# Substitutions in a minibinder against molybdopterin synthase

The target was the molybdopterin synthase catalytic subunit from Pseudomonadota.

Target sequence: MRIEVRTGAFDPLAELSRYREESTAAERLGATAIFIGTMRDYNEGQPVRKMMLEHYPGMTERQLQCIVDEARARWPFDDALVIHRVGDLFPADPIVLVAVWSSHRGTAFDACRQILEELKHRAPFWKKETLEQGARWVETNSDGYTPRPIPPTSRTR

Starting binder sequence: SKIDEIKEKLSKESHTLEEVKEILKLAEEVSEKMMKTPVTREQAERMKNLWLQLFHAIEAQGDQQELYERFVKGFVRFIKVFFGYSL

All structures and binding effects here were computed rather than measured, and may be mistaken.

## 1. E59W

E59W, in helix 3 of the binder, left predicted binding essentially unchanged. The glutamate had only grazed target Y56, and the tryptophan did no more against target R62, so the large ring apparently found little surface to bury. A salt bridge appeared between binder R41 and target E129, though binder E45 also brought its negative charge near E129. The starting design remained the baseline.

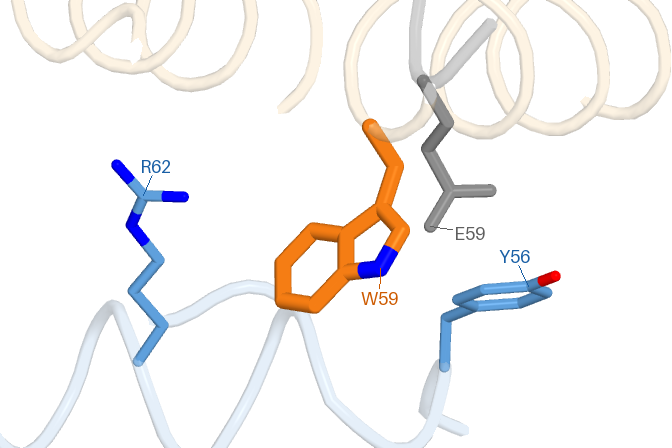
E59W, with the old side chain in gray, the new one in orange, and target Y56 and R62 in blue. These views use one predicted model apiece and draw its polar contacts as dashes; the discussion ignores those that don't recur across predictions.

## 2. G84P

With G84P, in the binder's C-terminal loop, predicted affinity was higher. The glycine backbone had hydrogen-bonded to target K127, whereas the proline rested against target Q133. The pose shifted, binder Y85 traded its hydrogen bond to target H84 for a packing contact, and binder L87 left target K120. Proline restricts the backbone far more than glycine does, so it may have held the loop in a shape suited to the site. This mutant became the baseline.

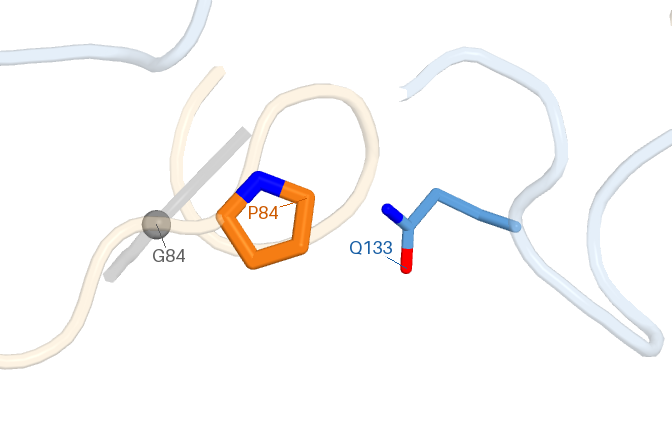
G84P beside target Q133.

## 3. K48L

Predicted binding was about the same after K48L in helix 3. Leucine lay against target W126 just as lysine had, suggesting that this contact relied on the hydrocarbon part of the side chain and had little need of the charge. Binder H56 lost its hold on target Y56, and binder P84 left target Q133, with no evident net cost. The baseline kept its lysine.

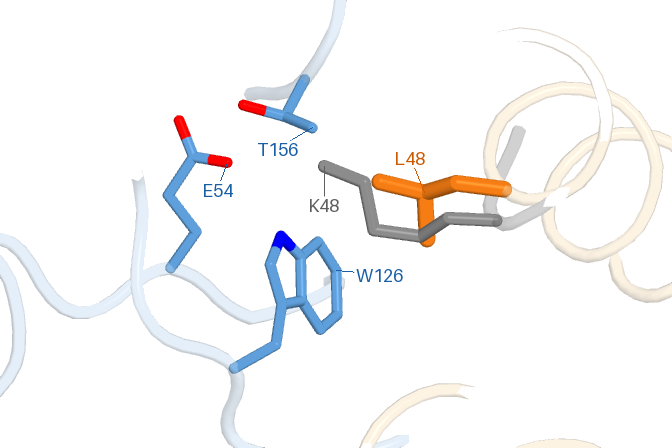
K48L with target E54, W126 and T156.

## 4. F71E

The F71E mutant, altered in helix 4, was expected to be a weaker binder. Phenylalanine had sat against target M59, which the glutamate scarcely reached. A methionine side chain pairs well with an aromatic ring but offers little to a carboxylate, so lost nonpolar contact was the likely cause. New hydrogen bonds from binder K80 to the backbone of target A123 and F125 did not compensate, and the substitution was dropped.

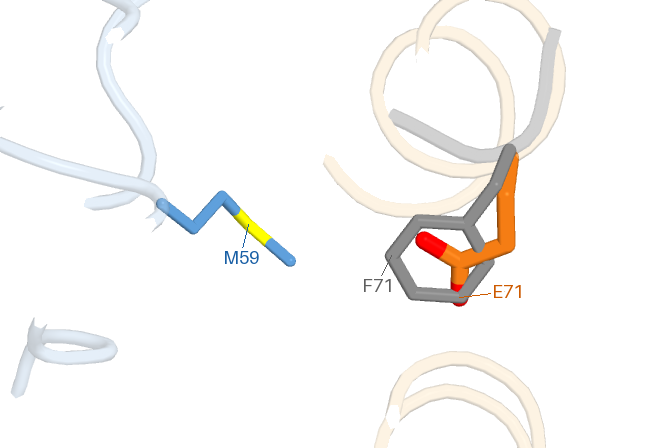
F71E near target M59, with the old binder superimposed on the new pose.

## 5. K80W

K80W, near the end of helix 4, sharply reduced predicted binding. The lysine had donated a hydrogen bond to the backbone of target K120 while lying along target H121; tryptophan made only glancing contact with either. The binder shifted, and its A44 and F82 lost contact with target W137, although its loop gained hydrogen bonds. The site probably needed a slender, flexible donor, a role the bulky indole could not fill. K80 stayed.

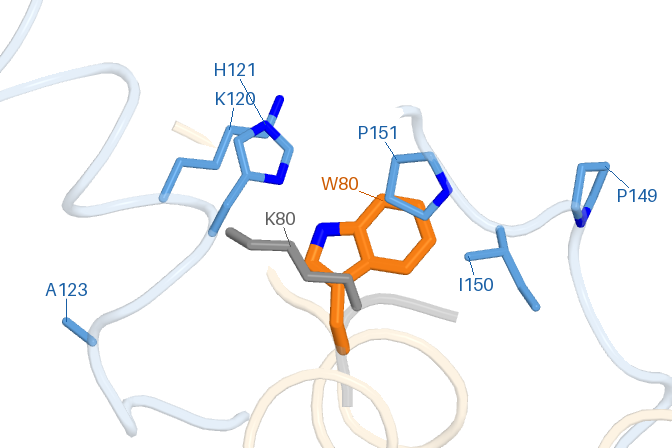
K80W among target K120, H121, A123, P149, I150 and P151.

## 6. F83I

Predicted affinity was lower with F83I in the C-terminal loop. Phenylalanine had contacted target W126 while its main chain hydrogen-bonded to that of target K127. Isoleucine still met W126 and also reached target L131, but the backbone bond was gone. Branching so close to the main chain may have disturbed the pairing, and the mutant was set aside.

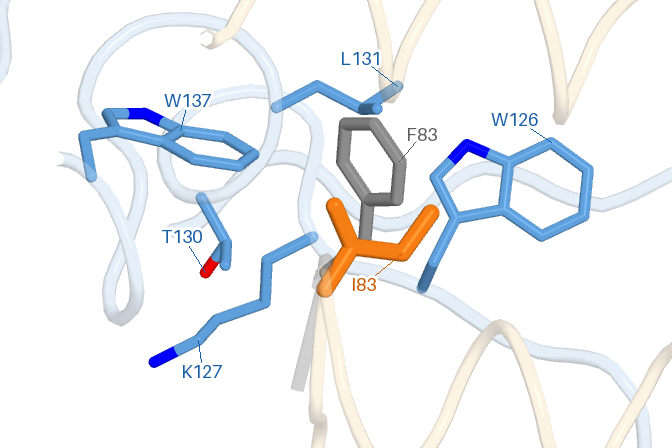
F83I with target W126, K127, T130, L131 and W137.

## 7. Y68F

Y68F, in helix 4, improved predicted binding. Tyrosine had leaned on target R62 and hydrogen-bonded to both the backbone and side chain of target Q63. Phenylalanine gave up those bonds and settled against both residues. A hydroxyl must shed water to enter an interface, and perhaps these bonds had not repaid that cost. The gain came even though binder E69 now lay near the similarly charged target E70. The baseline now carried G84P and Y68F.

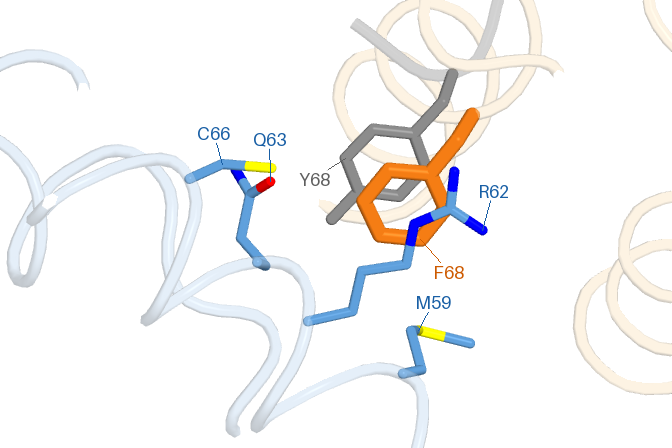
Y68F with target M59, R62, Q63 and C66.

## 8. V76E

The helix 4 substitution V76E was expected to hurt binding. Valine had fitted against target R122 and P124, and glutamate kept only the R122 contact. An acid beside an arginine might look attractive, but no salt bridge formed in the model. Losing the proline contact while partly burying a charge plausibly explained the result, and valine was retained.

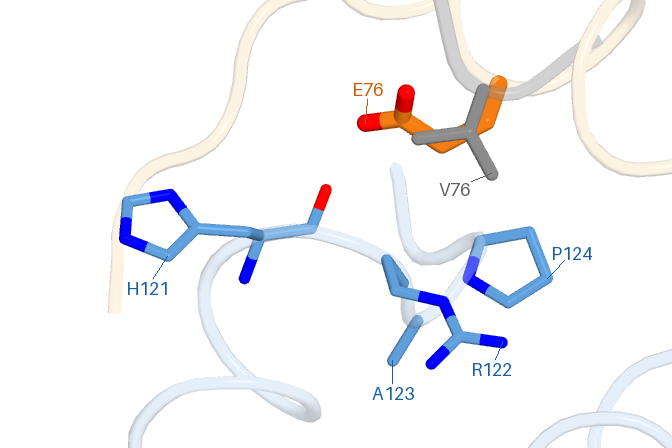
V76E alongside target H121, R122, A123 and P124.

## 9. V72D

With V72D, a turn earlier in the same helix, predicted affinity was much lower. Aspartate touched target Q63 as valine had, but the pose moved: binder Q65 lost its hydrogen bond to target R62, and binder F68 came away from Q63. Aspartate is costly to desolvate and a poor helix former, and either property could have unsettled this stretch of the interface. The baseline stood.

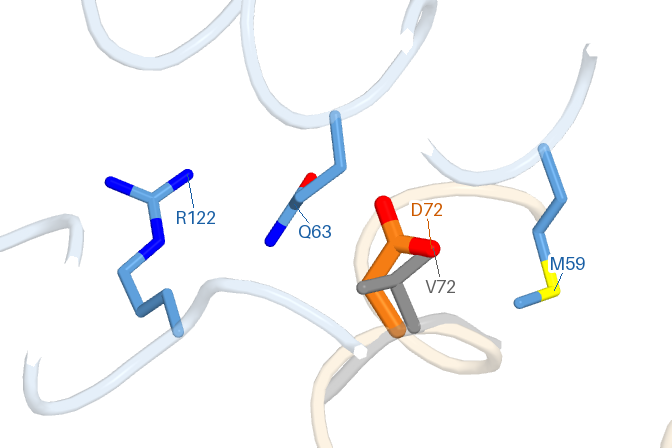
V72D with target M59, Q63 and R122.

## 10. K2M

K2M made no appreciable difference to predicted binding. Neither lysine nor methionine at this helix 1 position made lasting contact with the target, consistent with a site outside the interface. The substitution was not carried forward.

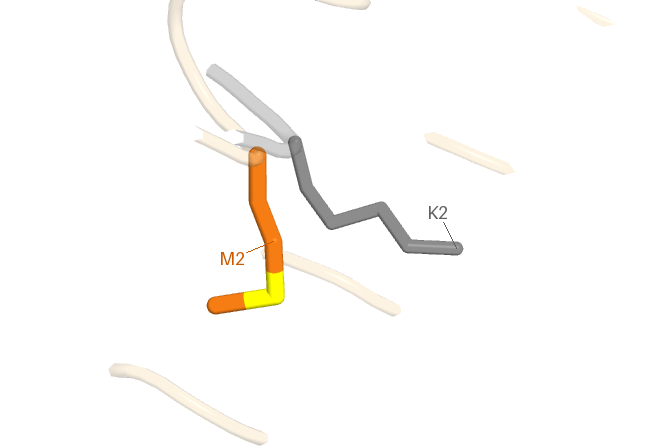
K2M, with the old binder overlaid on the new pose and no target residue near enough to draw.

## 11. Y85M

Predicted binding was reduced by Y85M in the C-terminal loop. Tyrosine had spanned a broad, largely nonpolar patch formed by target M51, L53, H84, F125 and W126. Methionine reached only L53 and F125, and binder L87 also lost contact with target V96. Hydrophobicity alone seemed insufficient without the breadth of the ring, so Y85 remained.

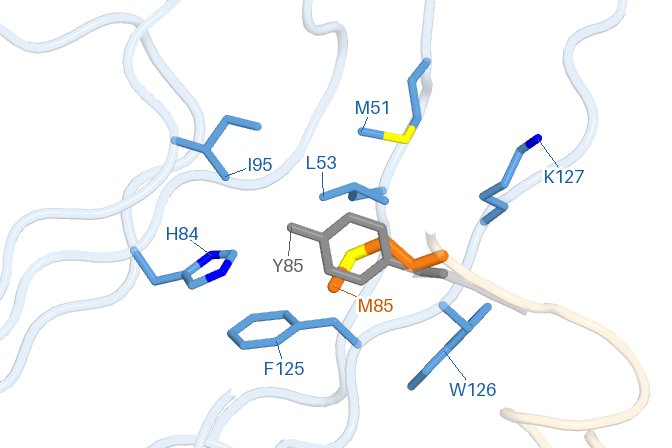
Y85M amid target M51, L53, H84, I95, F125, W126 and K127.

## 12. R41I

The R41I mutant, altered in helix 3, was expected to bind about as well as the baseline. Arginine had lain against target W137; in a shifted pose, isoleucine met target E129 instead. One contact apparently served about as well as the other, and the baseline did not change.

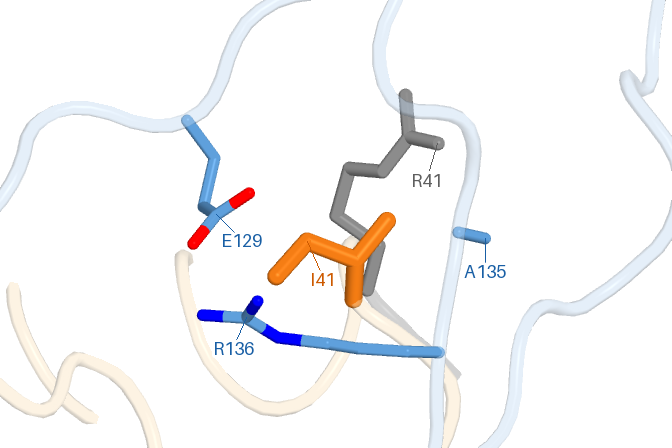
R41I with target E129, A135 and R136, the old binder superimposed on the new pose.

## 13. H56M

After H56M, also in helix 3, predicted affinity stayed roughly level. Histidine had both touched and hydrogen-bonded to target Y56, which methionine only brushed. A new salt bridge between binder E59 and target R62 may have offset the loss, or the hydrogen bond may have been worth little to begin with. H56 was kept.

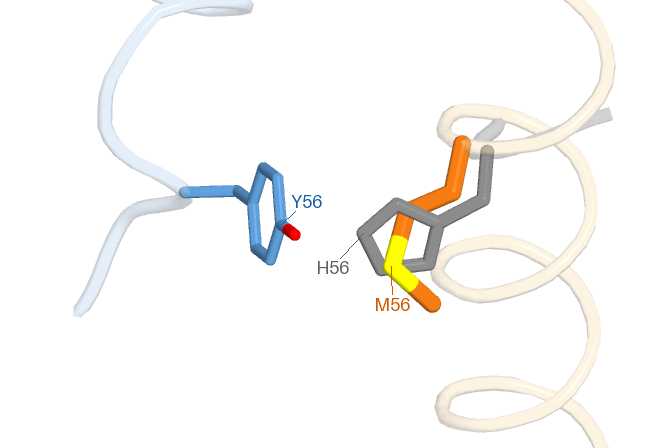
H56M next to target Y56.

## 14. M34L

M34L, in helix 2, was expected neither to help nor to hurt. Methionine had no persistent partner on the target, and leucine merely skimmed target P147. So marginal a contact probably buried too little surface to matter, and the substitution was not adopted.

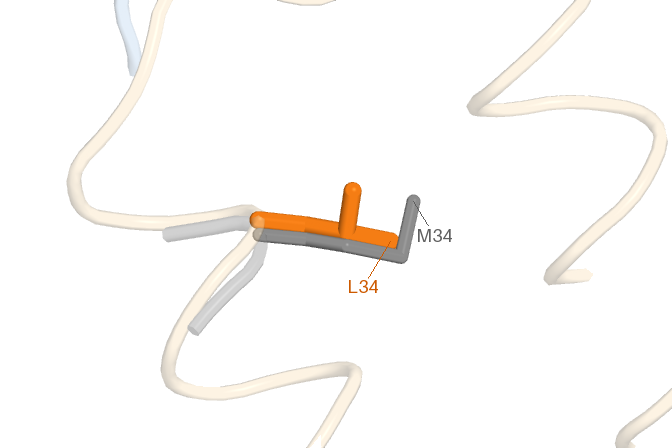
M34L, with no target residue close enough to be shown.

## 15. R41A

Trimming the helix 3 arginine with R41A left predicted binding much as before. The contact with target W137 disappeared, the pose shifted, and alanine found no regular partner. That so much side chain could be removed suggested that it had contributed little overall. The baseline again stayed as it was.

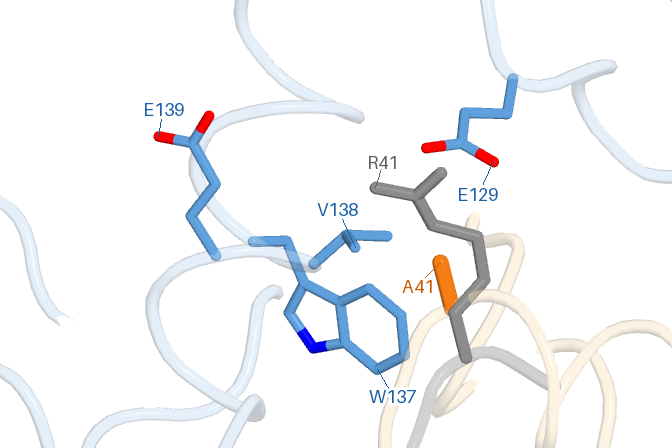
R41A with target E129, W137, V138 and E139.

## 16. R41Q

R41Q gave a predicted affinity close to the baseline's. Glutamine touched target E129 in place of W137, the pose moved, and binder L87 lost contact with target I95. With charged, polar, branched and small side chains all faring alike, binder position 41 appeared permissive. Arginine remained there.

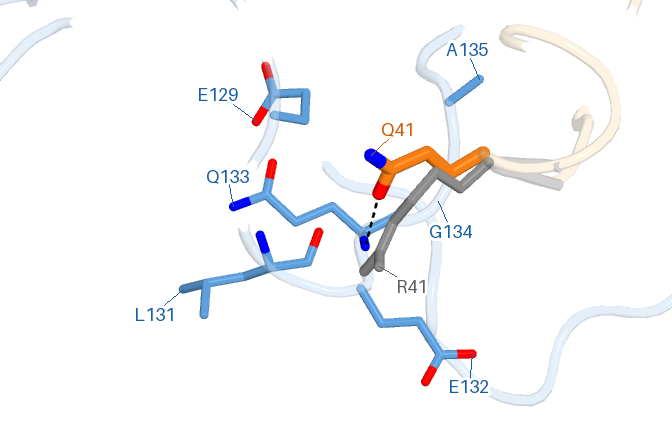
R41Q near target E129 and L131 through A135, with the old binder overlaid on the new pose.

## 17. M35F

Predicted binding was effectively unchanged by M35F in helix 2. A faint contact with target I150 gave way to a faint one with target P147. Binder V81 and F82 also came against P147, and the V81 backbone hydrogen-bonded to target Y145. The contacts did not explain why these additions brought no gain, and the mutant was not taken further.

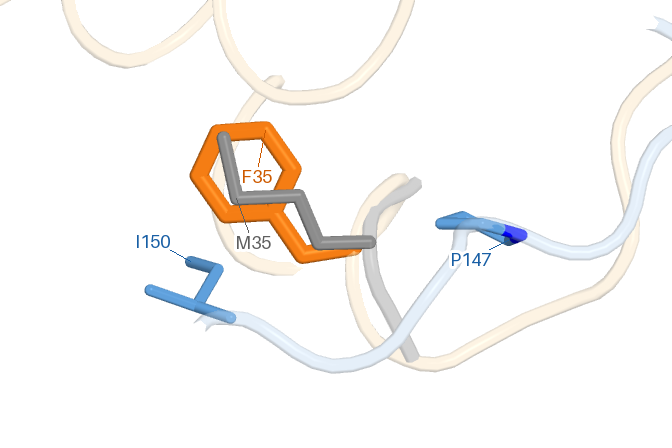
M35F with target P147 and I150.

## 18. F83Y

With F83Y in the C-terminal loop, the mutant was expected to be neither a stronger nor a weaker binder. Despite a shift in pose, tyrosine preserved both the contact with target W126 and the main-chain hydrogen bond to target K127. Set beside F83I, this suggested that an aromatic residue supported the backbone pairing, while the hydroxyl added little. The baseline kept F83.

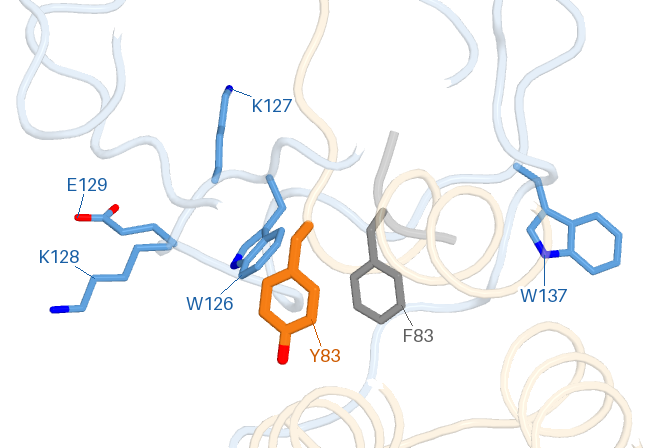
F83Y with target W126, K127, K128, E129 and W137.

## The final design

The best design carried G84P and Y68F. Its predicted binding was much improved over the starting design, and its interface was modelled with confidence.

Final binder sequence: SKIDEIKEKLSKESHTLEEVKEILKLAEEVSEKMMKTPVTREQAERMKNLWLQLFHAIEAQGDQQELFERFVKGFVRFIKVFFPYSL

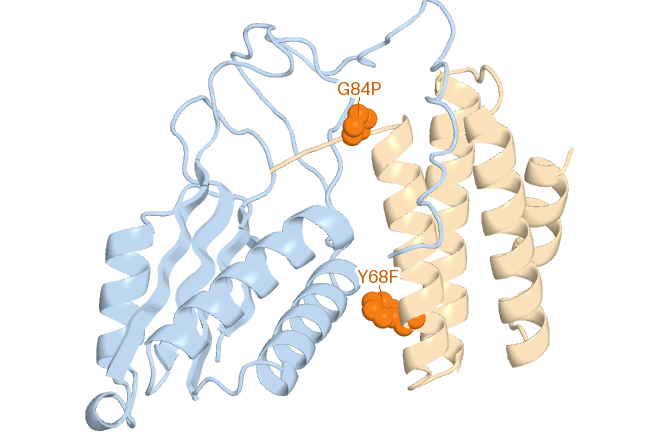
The final complex, with the target in pale blue, the binder in pale orange, and the side chains introduced by G84P and Y68F as orange spheres.

## What this target wanted from a binder

The predictions favored a largely nonpolar face on binder helix 4: F68 against target R62 and Q63, F71 on target M59, V72 on target Q63, and V76 on target R122 and P124. Phenylalanine was preferred to tyrosine at 68, and a lysine at 80 supplied a hydrogen bond to the backbone of target K120. Binder L52, F55, F75 and I79 together covered target Y56, M59, P124 and W126, though none of these binder positions was varied.

In the binder's C-terminal loop, the predictions favored an aromatic residue at 83 with its backbone paired to target K127, proline over glycine at 84, and a broad ring at 85 for the patch around target L53 and F125. Binder positions 2, 34, 35, 41, 48, 56 and 59 tolerated the substitutions tried without benefiting from them. The changes to avoid, judged by predicted binding, were glutamate at 71 or 76, isoleucine at 83, methionine at 85 and, above all, aspartate at 72 or tryptophan at 80.